Q: What surface does this nanobody cover on its target, 3-hydroxyacyl-[acyl-carrier-protein] dehydratase from an unclassified Prevotella?

Target: MKLINDFFEIVSKESGEGTLKCKVRLHPEHFIYQAHFPGNPVTPGVCLVQMAAEILGQEYQQSLMLSLLKNIKFKKIVHPEDEPTFVFTKVVKAEGMLSANVSIEDEESQYVKMSLQYMCDHSNV

Starting nanobody: EVQLVESGGGLVQAGGSLRLSCAASGFTNEYVEMYWYRQAPGKEREWVAAILNEDDRYYADSVKGRFTISRDNSKNTVYLQMNSLKPEDTAVYYCNVAALGPGLRIYIYWGQGTQVTVSS

Folding the sequences together gives this model.
Amino acid sequence: MKLINDFFEIVSKESGEGTLKCKVRLHPEHFIYQAHFPGNPVTPGVCLVQMAAEILGQEYQQSLMLSLLKNIKFKKIVHPEDEPTFVFTKVVKAEGMLSANVSIEDEESQYVKMSLQYMCDHSNV
Amino acid sequence: EVQLVESGGGLVQAGGSLRLSCAASGFTNEYVEMYWYRQAPGKEREWVAAILNEDDRYYADSVKGRFTISRDNSKNTVYLQMNSLKPEDTAVYYCNVAALGPGLRIYIYWGQGTQVTVSS
Repeated sequence: MKLINDFFEIVSKESGEGTLKCKVRLHPEHFIYQAHFPGNPVTPGVCLVQMAAEILGQEYQQSLMLSLLKNIKFKKIVHPEDEPTFVFTKVVKAEGMLSANVSIEDEESQYVKMSLQYMCDHSNV
Repeated sequence: EVQLVESGGGLVQAGGSLRLSCAASGFTNEYVEMYWYRQAPGKEREWVAAILNEDDRYYADSVKGRFTISRDNSKNTVYLQMNSLKPEDTAVYYCNVAALGPGLRIYIYWGQGTQVTVSS
């Protein structure tokens, strides 16, 4: 199941100086919030990891499969009313792999920090 | 197949304590998150606590300072220590696991729940 344009939408993107920033809006009416996390909904960390993969895969036009999730630190729960920015740094694309550091944050809070590594198909553009 | 079994619920006087357990089995995923939720009669299920890895623990404001979530070293059992219980803590308590599998598949599992009743 893809989350982009269903669970969340991209509000703005900017890139420069080796950084990709992607502000998102979450959809509190989505089935994940309604069926699995009702009442006082929280965004599951697994959804945030998948959102990062979809954003990065879209930017690099690559089909990504998670190979390694490391150095993940959750500092604050993301609620559906938050509009956090995914900040990708140290993005490295090398023979069959795509890796990045990801910070999920807004002007007031840092929510999550993680390092992600993906397998990709270099024959795709 | 993942199985979640909650235990430790019961009847307790206000001001008392209970420890809930959630035994989880059948995980093949490298990354799992564990949560406690509760549902009072006639109300929506609400989040209570989360443990996302060994040291990342989060609580709803209504339970902060009274409840402690913890996880054993095998990461197959999550606990909720509930102290200074109040009648408004009366609810069915549910264990929830969110896991990320191969191919970025999200898996969400719920336990059957355990009743906690706090009398005044």

A: It covers the target's loop around Phe37, the helix from Gly45 to Gln50, and a stretch from Leu66 to Ile77 that includes a strand edge. Numbering is sequential along each chain, without an antibody scheme. All structures and binding outcomes here are computed predictions, not measurements.

Q: What does E33Q+L104V do to the starting nanobody?

A: The predicted effect is negative. The binder's Glu33 originally hydrogen-bonds to the backbone of target Gly45 and Val46, while its Leu104 rests against target Gln50 and Leu66. The variant has no reliable pose, and neither substitution can be singled out.

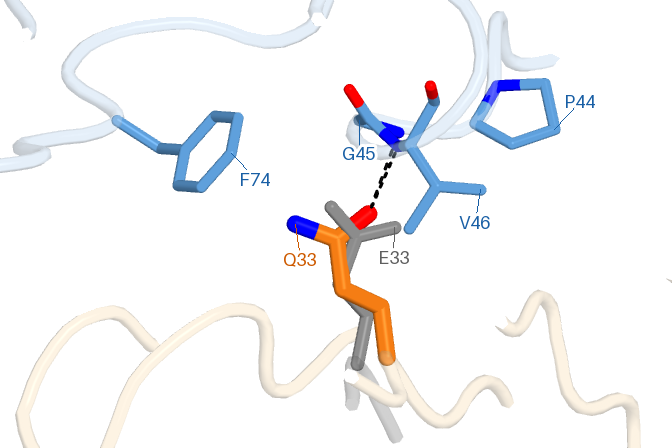
E33Q near target Gly45 and Val46, with the old side chain gray, the new one orange and target residues blue. Throughout, dashed lines are the polar contacts of just the one model drawn; the text goes by what most predictions agree on, which may be fewer bonds.

Q: And Y35D+N96T?

A: This design is far less likely to bind, by the model. The binder's Tyr35 only grazes target Val42, Pro44 and Gly45, as its Asn96 does target His36 and Phe37. Those light contacts don't explain the outcome, and the new pose is uncertain.

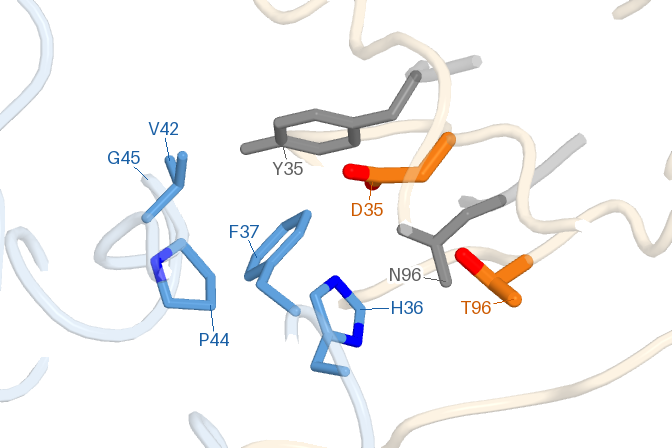
Y35D+N96T with target His36, Phe37, Val42, Pro44 and Gly45.

Q: How about I108D?

A: It is predicted to diminish binding. Ile108, in the binder's CDR3, lies against target His36 and Phe37. No dependable pose emerges with aspartate, whose charge is probably costly to bury beside those rings.

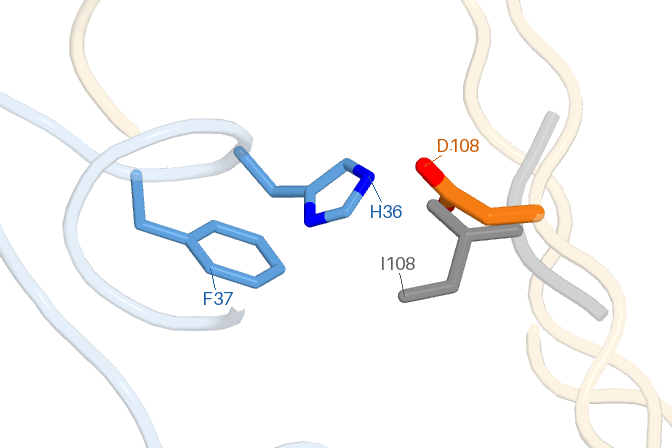
I108D beside target His36 and Phe37.

Q: What happens with Y58F?

A: It is predicted to boost binding greatly and becomes the current lead. In the binder's CDR2, Tyr58 hydrogen-bonds to the backbone of target Phe74 and Lys75 and packs against both and Ile77. Phenylalanine gives up the bonds, keeps the packing and adds target Lys76. The ring may settle better without a hydroxyl to accommodate.

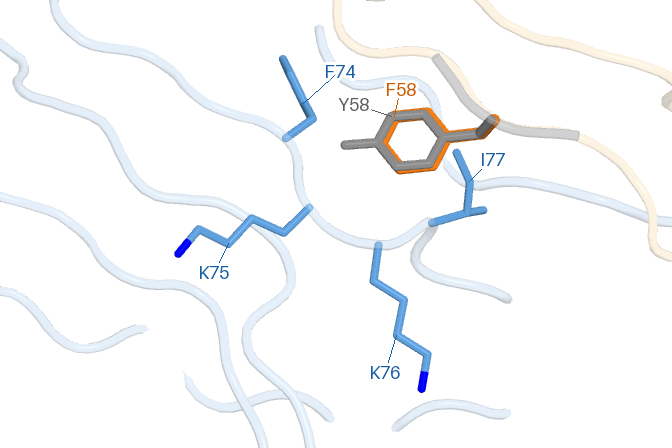
Y58F with target Phe74, Lys75, Lys76 and Ile77.

Q: With Phe58 carried forward, what does N53Y do?

A: The model makes it less likely to bind. The binder's Asn53 hydrogen-bonds to the backbone of target Ile72 and touches Ile72 and Phe74. Tyrosine reaches target Leu69 but loses the bond and Phe74, perhaps because its ring is too bulky here.

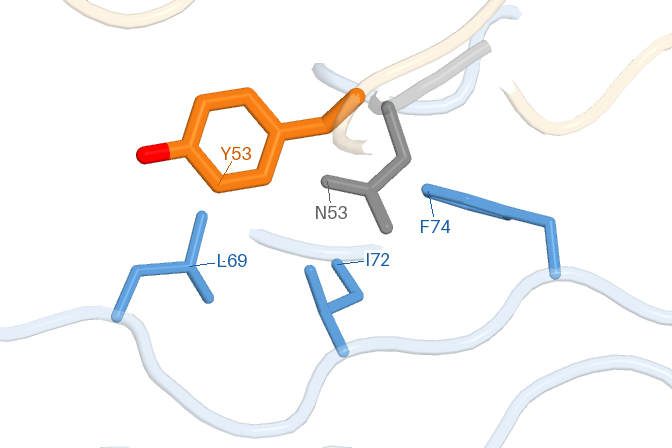
N53Y near target Leu69, Ile72 and Phe74.

Q: And Y35T?

A: It is predicted to destabilize the complex severely. In the current lead, the binder's Tyr35 packs against target Phe37 and Val42. Threonine makes no lasting contact, and the binder's Ile108 loses target His36 and Phe37, suggesting that the tyrosine supports this whole patch.

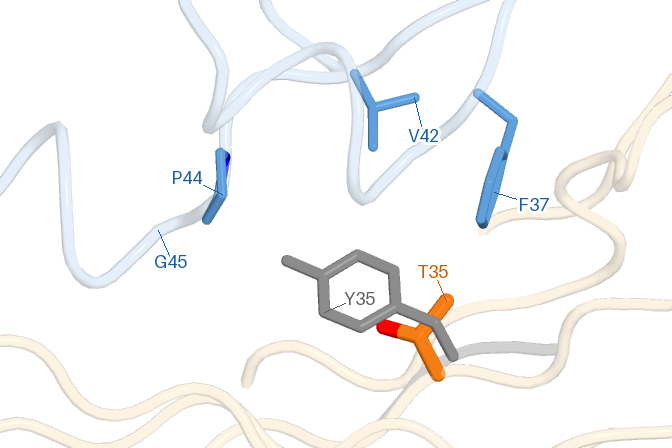
Y35T with target Phe37, Val42, Pro44 and Gly45.

Q: What about Y31K+I106A?

A: The predicted effect is negative. The binder's Tyr31 covers target Val46, Leu69 and Phe74, whereas lysine just brushes Leu69. At binder position 106, alanine keeps target Val46 and Cys47 but trades packing against Gln50 for a backbone hydrogen bond. Either substitution could cost nonpolar burial.

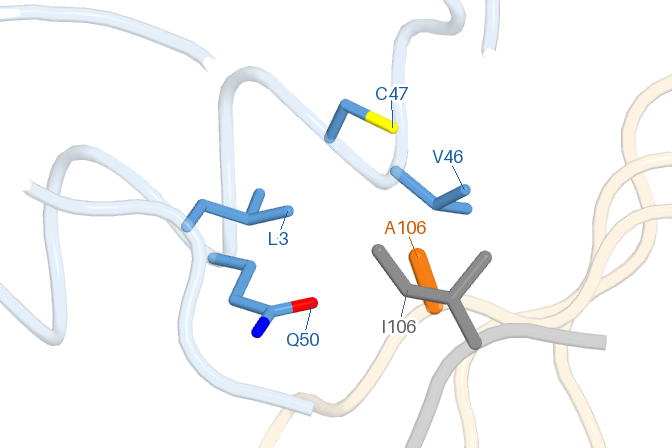
I106A with target Val46, Cys47 and Gln50.

Q: How does N53L fare?

A: The predicted effect is neutral, so the current lead stays. Leucine loses the binder's hydrogen bond to target Ile72, but still touches Ile72 and Phe74 and adds Val46. Unlike tyrosine, it may fit well enough to offset the missing bond.

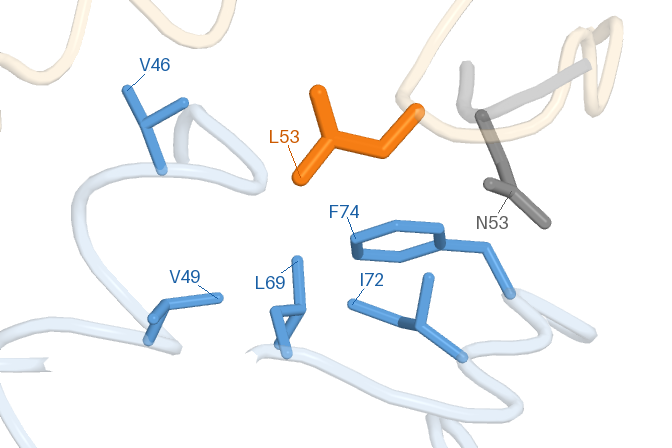
N53L near target Val46, Ile72 and Phe74.

Q: And E33R?

A: It is predicted to diminish binding sharply, and yields no trustworthy pose. The binder's Glu33 meets target Gly45 and Val46 at the start of a helix, where exposed backbone NH groups typically welcome a negative charge. Long, positive arginine is probably a poor match.

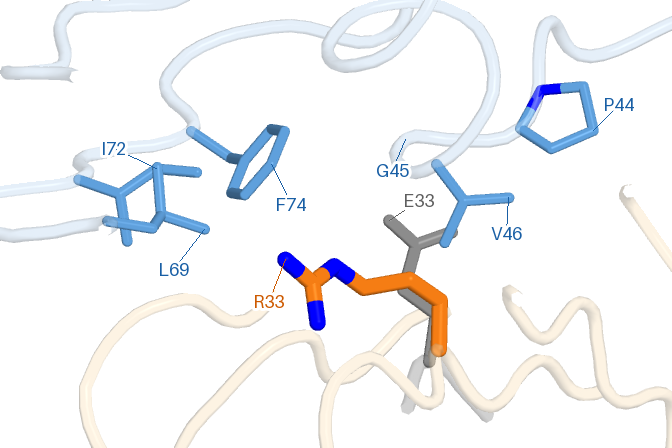
E33R with target Pro44, Gly45, Val46 and Phe74.

Q: What does E33M+N96W do?

A: The design is much less likely to bind, by the model. The binder's Met33 touches target Pro44 and Val46 without glutamate's hydrogen bonds, and its Trp96 finds no stable contact where asparagine grazed target His36 and Phe37. The pose shifts, pulling binder Tyr37 and Ile108 off target Phe37. Either substitution could be responsible.

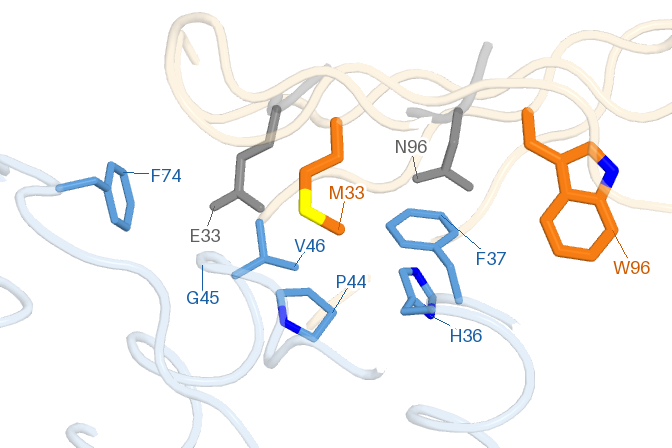
E33M+N96W with target His36, Phe37, Pro44, Gly45 and Val46.

Q: How about Y31F+D56L?

A: The predicted effect is strongly negative. The binder's Phe31 retains tyrosine's packing and adds target Gly45. Its Leu56 still touches target Phe74 but loses aspartate's salt bridge to Lys73 and hydrogen bond to the Phe74 backbone. Binder Phe58 also leaves target Phe74 and Lys75. A loosened hold on the strand is plausible, though D56L is not isolated.

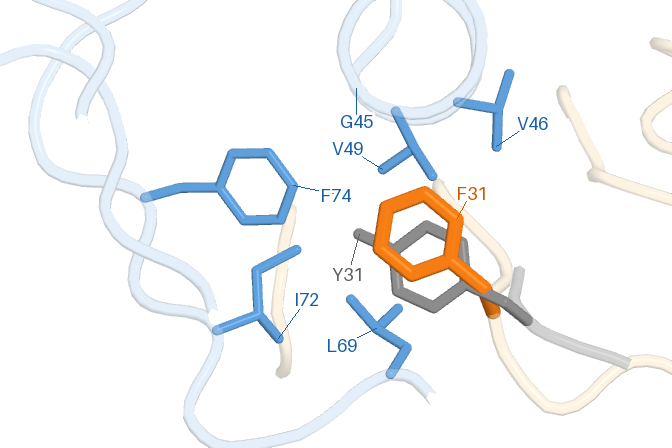
Y31F with target Gly45, Val46, Leu69 and Phe74.

Q: And F58L+L100H?

A: The pair is predicted to destabilize the complex. The binder's Leu58 keeps target Lys75, Lys76 and Ile77 but misses Phe74. Its His100 retains leucine's contacts with target Val46 and Val49 and adds a hydrogen bond to the Val46 backbone. Lost aromatic packing or a buried polar ring could outweigh that bond.

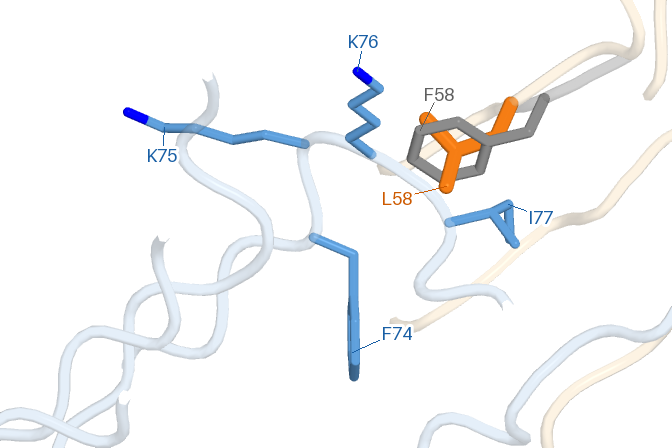
F58L with target Phe74, Lys75, Lys76 and Ile77.

Q: What happens with Y31L+L52I?

A: Binding is predicted to diminish. The binder's Leu31 still meets target Val46, Leu69 and Phe74, and its Ile52 still meets Phe74, so these contacts don't explain the result. Elsewhere, binder Arg45 loses a backbone hydrogen bond with target Gly39, and binder Ile108 leaves target Phe37.

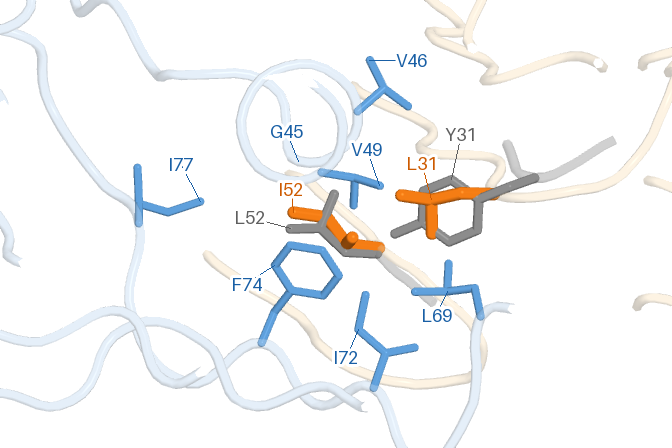
Y31L+L52I with target Val46, Leu69 and Phe74.

Q: What about N29F+L104G?

A: The predicted effect is positive, making this the current lead. Binder position 29 has no persistent target contact with either side chain. The binder's Leu104 packs against target Ala53 and Leu66, while glycine only skims Gln50 and Leu66. Contacts don't explain the gain; glycine may let CDR3 bend more comfortably, but Phe29 could also contribute.

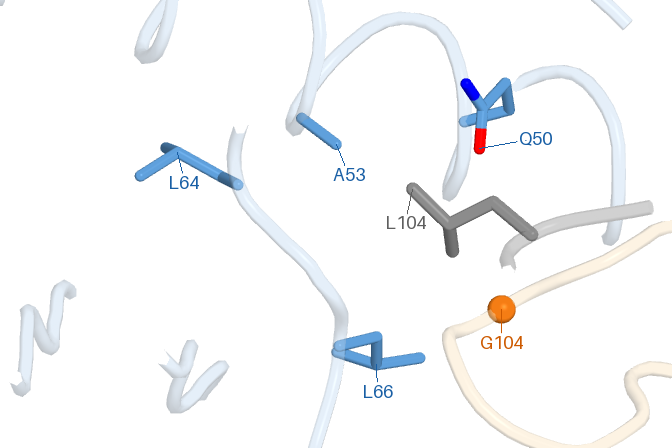
L104G near target Gln50, Ala53 and Leu66.

Q: On that new lead, what does G104V do?

A: It makes the nanobody less likely to bind, by the model, even though valine packs against target Gln50, Ala53 and Leu66 where glycine hardly touches. This single substitution suggests that backbone freedom matters more than added contact here.

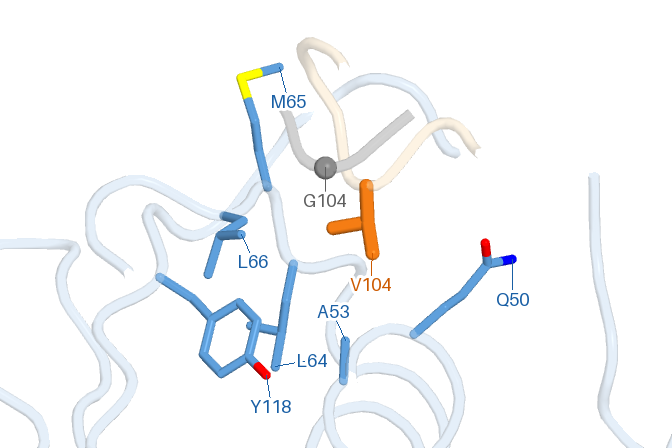
G104V near target Gln50, Ala53 and Leu66.

Q: And E33V+D56E?

A: It is predicted to destabilize the complex greatly, with no reliable pose. Valine cannot make binder Glu33's side-chain hydrogen bonds to target Gly45 and Val46. Glutamate keeps binder Asp56's charge but may be too long to engage both target Lys73 and the Phe74 backbone. Their effects cannot be separated.

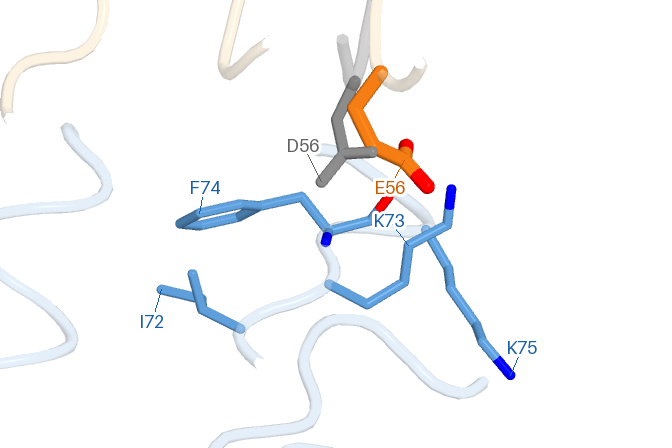
D56E, laid onto the earlier design's pose, with target Ile72, Lys73, Phe74 and Lys75.

Q: Which design is best overall?

A: The one carrying N29F+Y58F+L104G. It has a confidently modelled interface and is predicted to be far more likely to bind than the starting nanobody.

Final nanobody: EVQLVESGGGLVQAGGSLRLSCAASGFTFEYVEMYWYRQAPGKEREWVAAILNEDDRFYADSVKGRFTISRDNSKNTVYLQMNSLKPEDTAVYYCNVAALGPGGRIYIYWGQGTQVTVSS

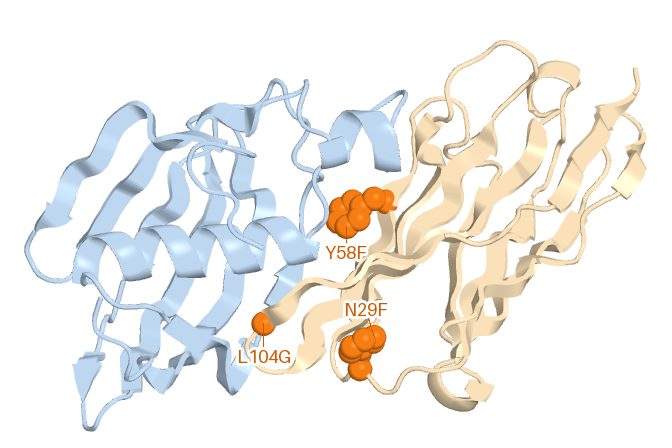
The final complex, with the target pale blue, the binder pale orange and side chains that differ from the start as orange spheres.

Q: What does this target want from a binder?

A: The predictions favor nonpolar packing around a few well-placed polar groups. The binder's Glu33 suits the helix start at target Gly45 and Val46, and its Asp56 suits target Lys73 and the Phe74 backbone, though Asp56 is only replaced alongside other changes.

Around them, the model prefers binder Phe58 along target Phe74 to Ile77, Tyr35 by target Val42, and Ile108 against target Phe37. Binder Tyr31, Leu100 and Ile106 cover target Val46 and its neighbors, although their individual contributions are unresolved. Binder position 53 accepts asparagine or leucine, and 104 favors glycine over valine.

The substitutions to avoid in the binder, by these predictions, are a positive charge at 33, a small side chain at 35, tyrosine at 53 and a negative charge at 108.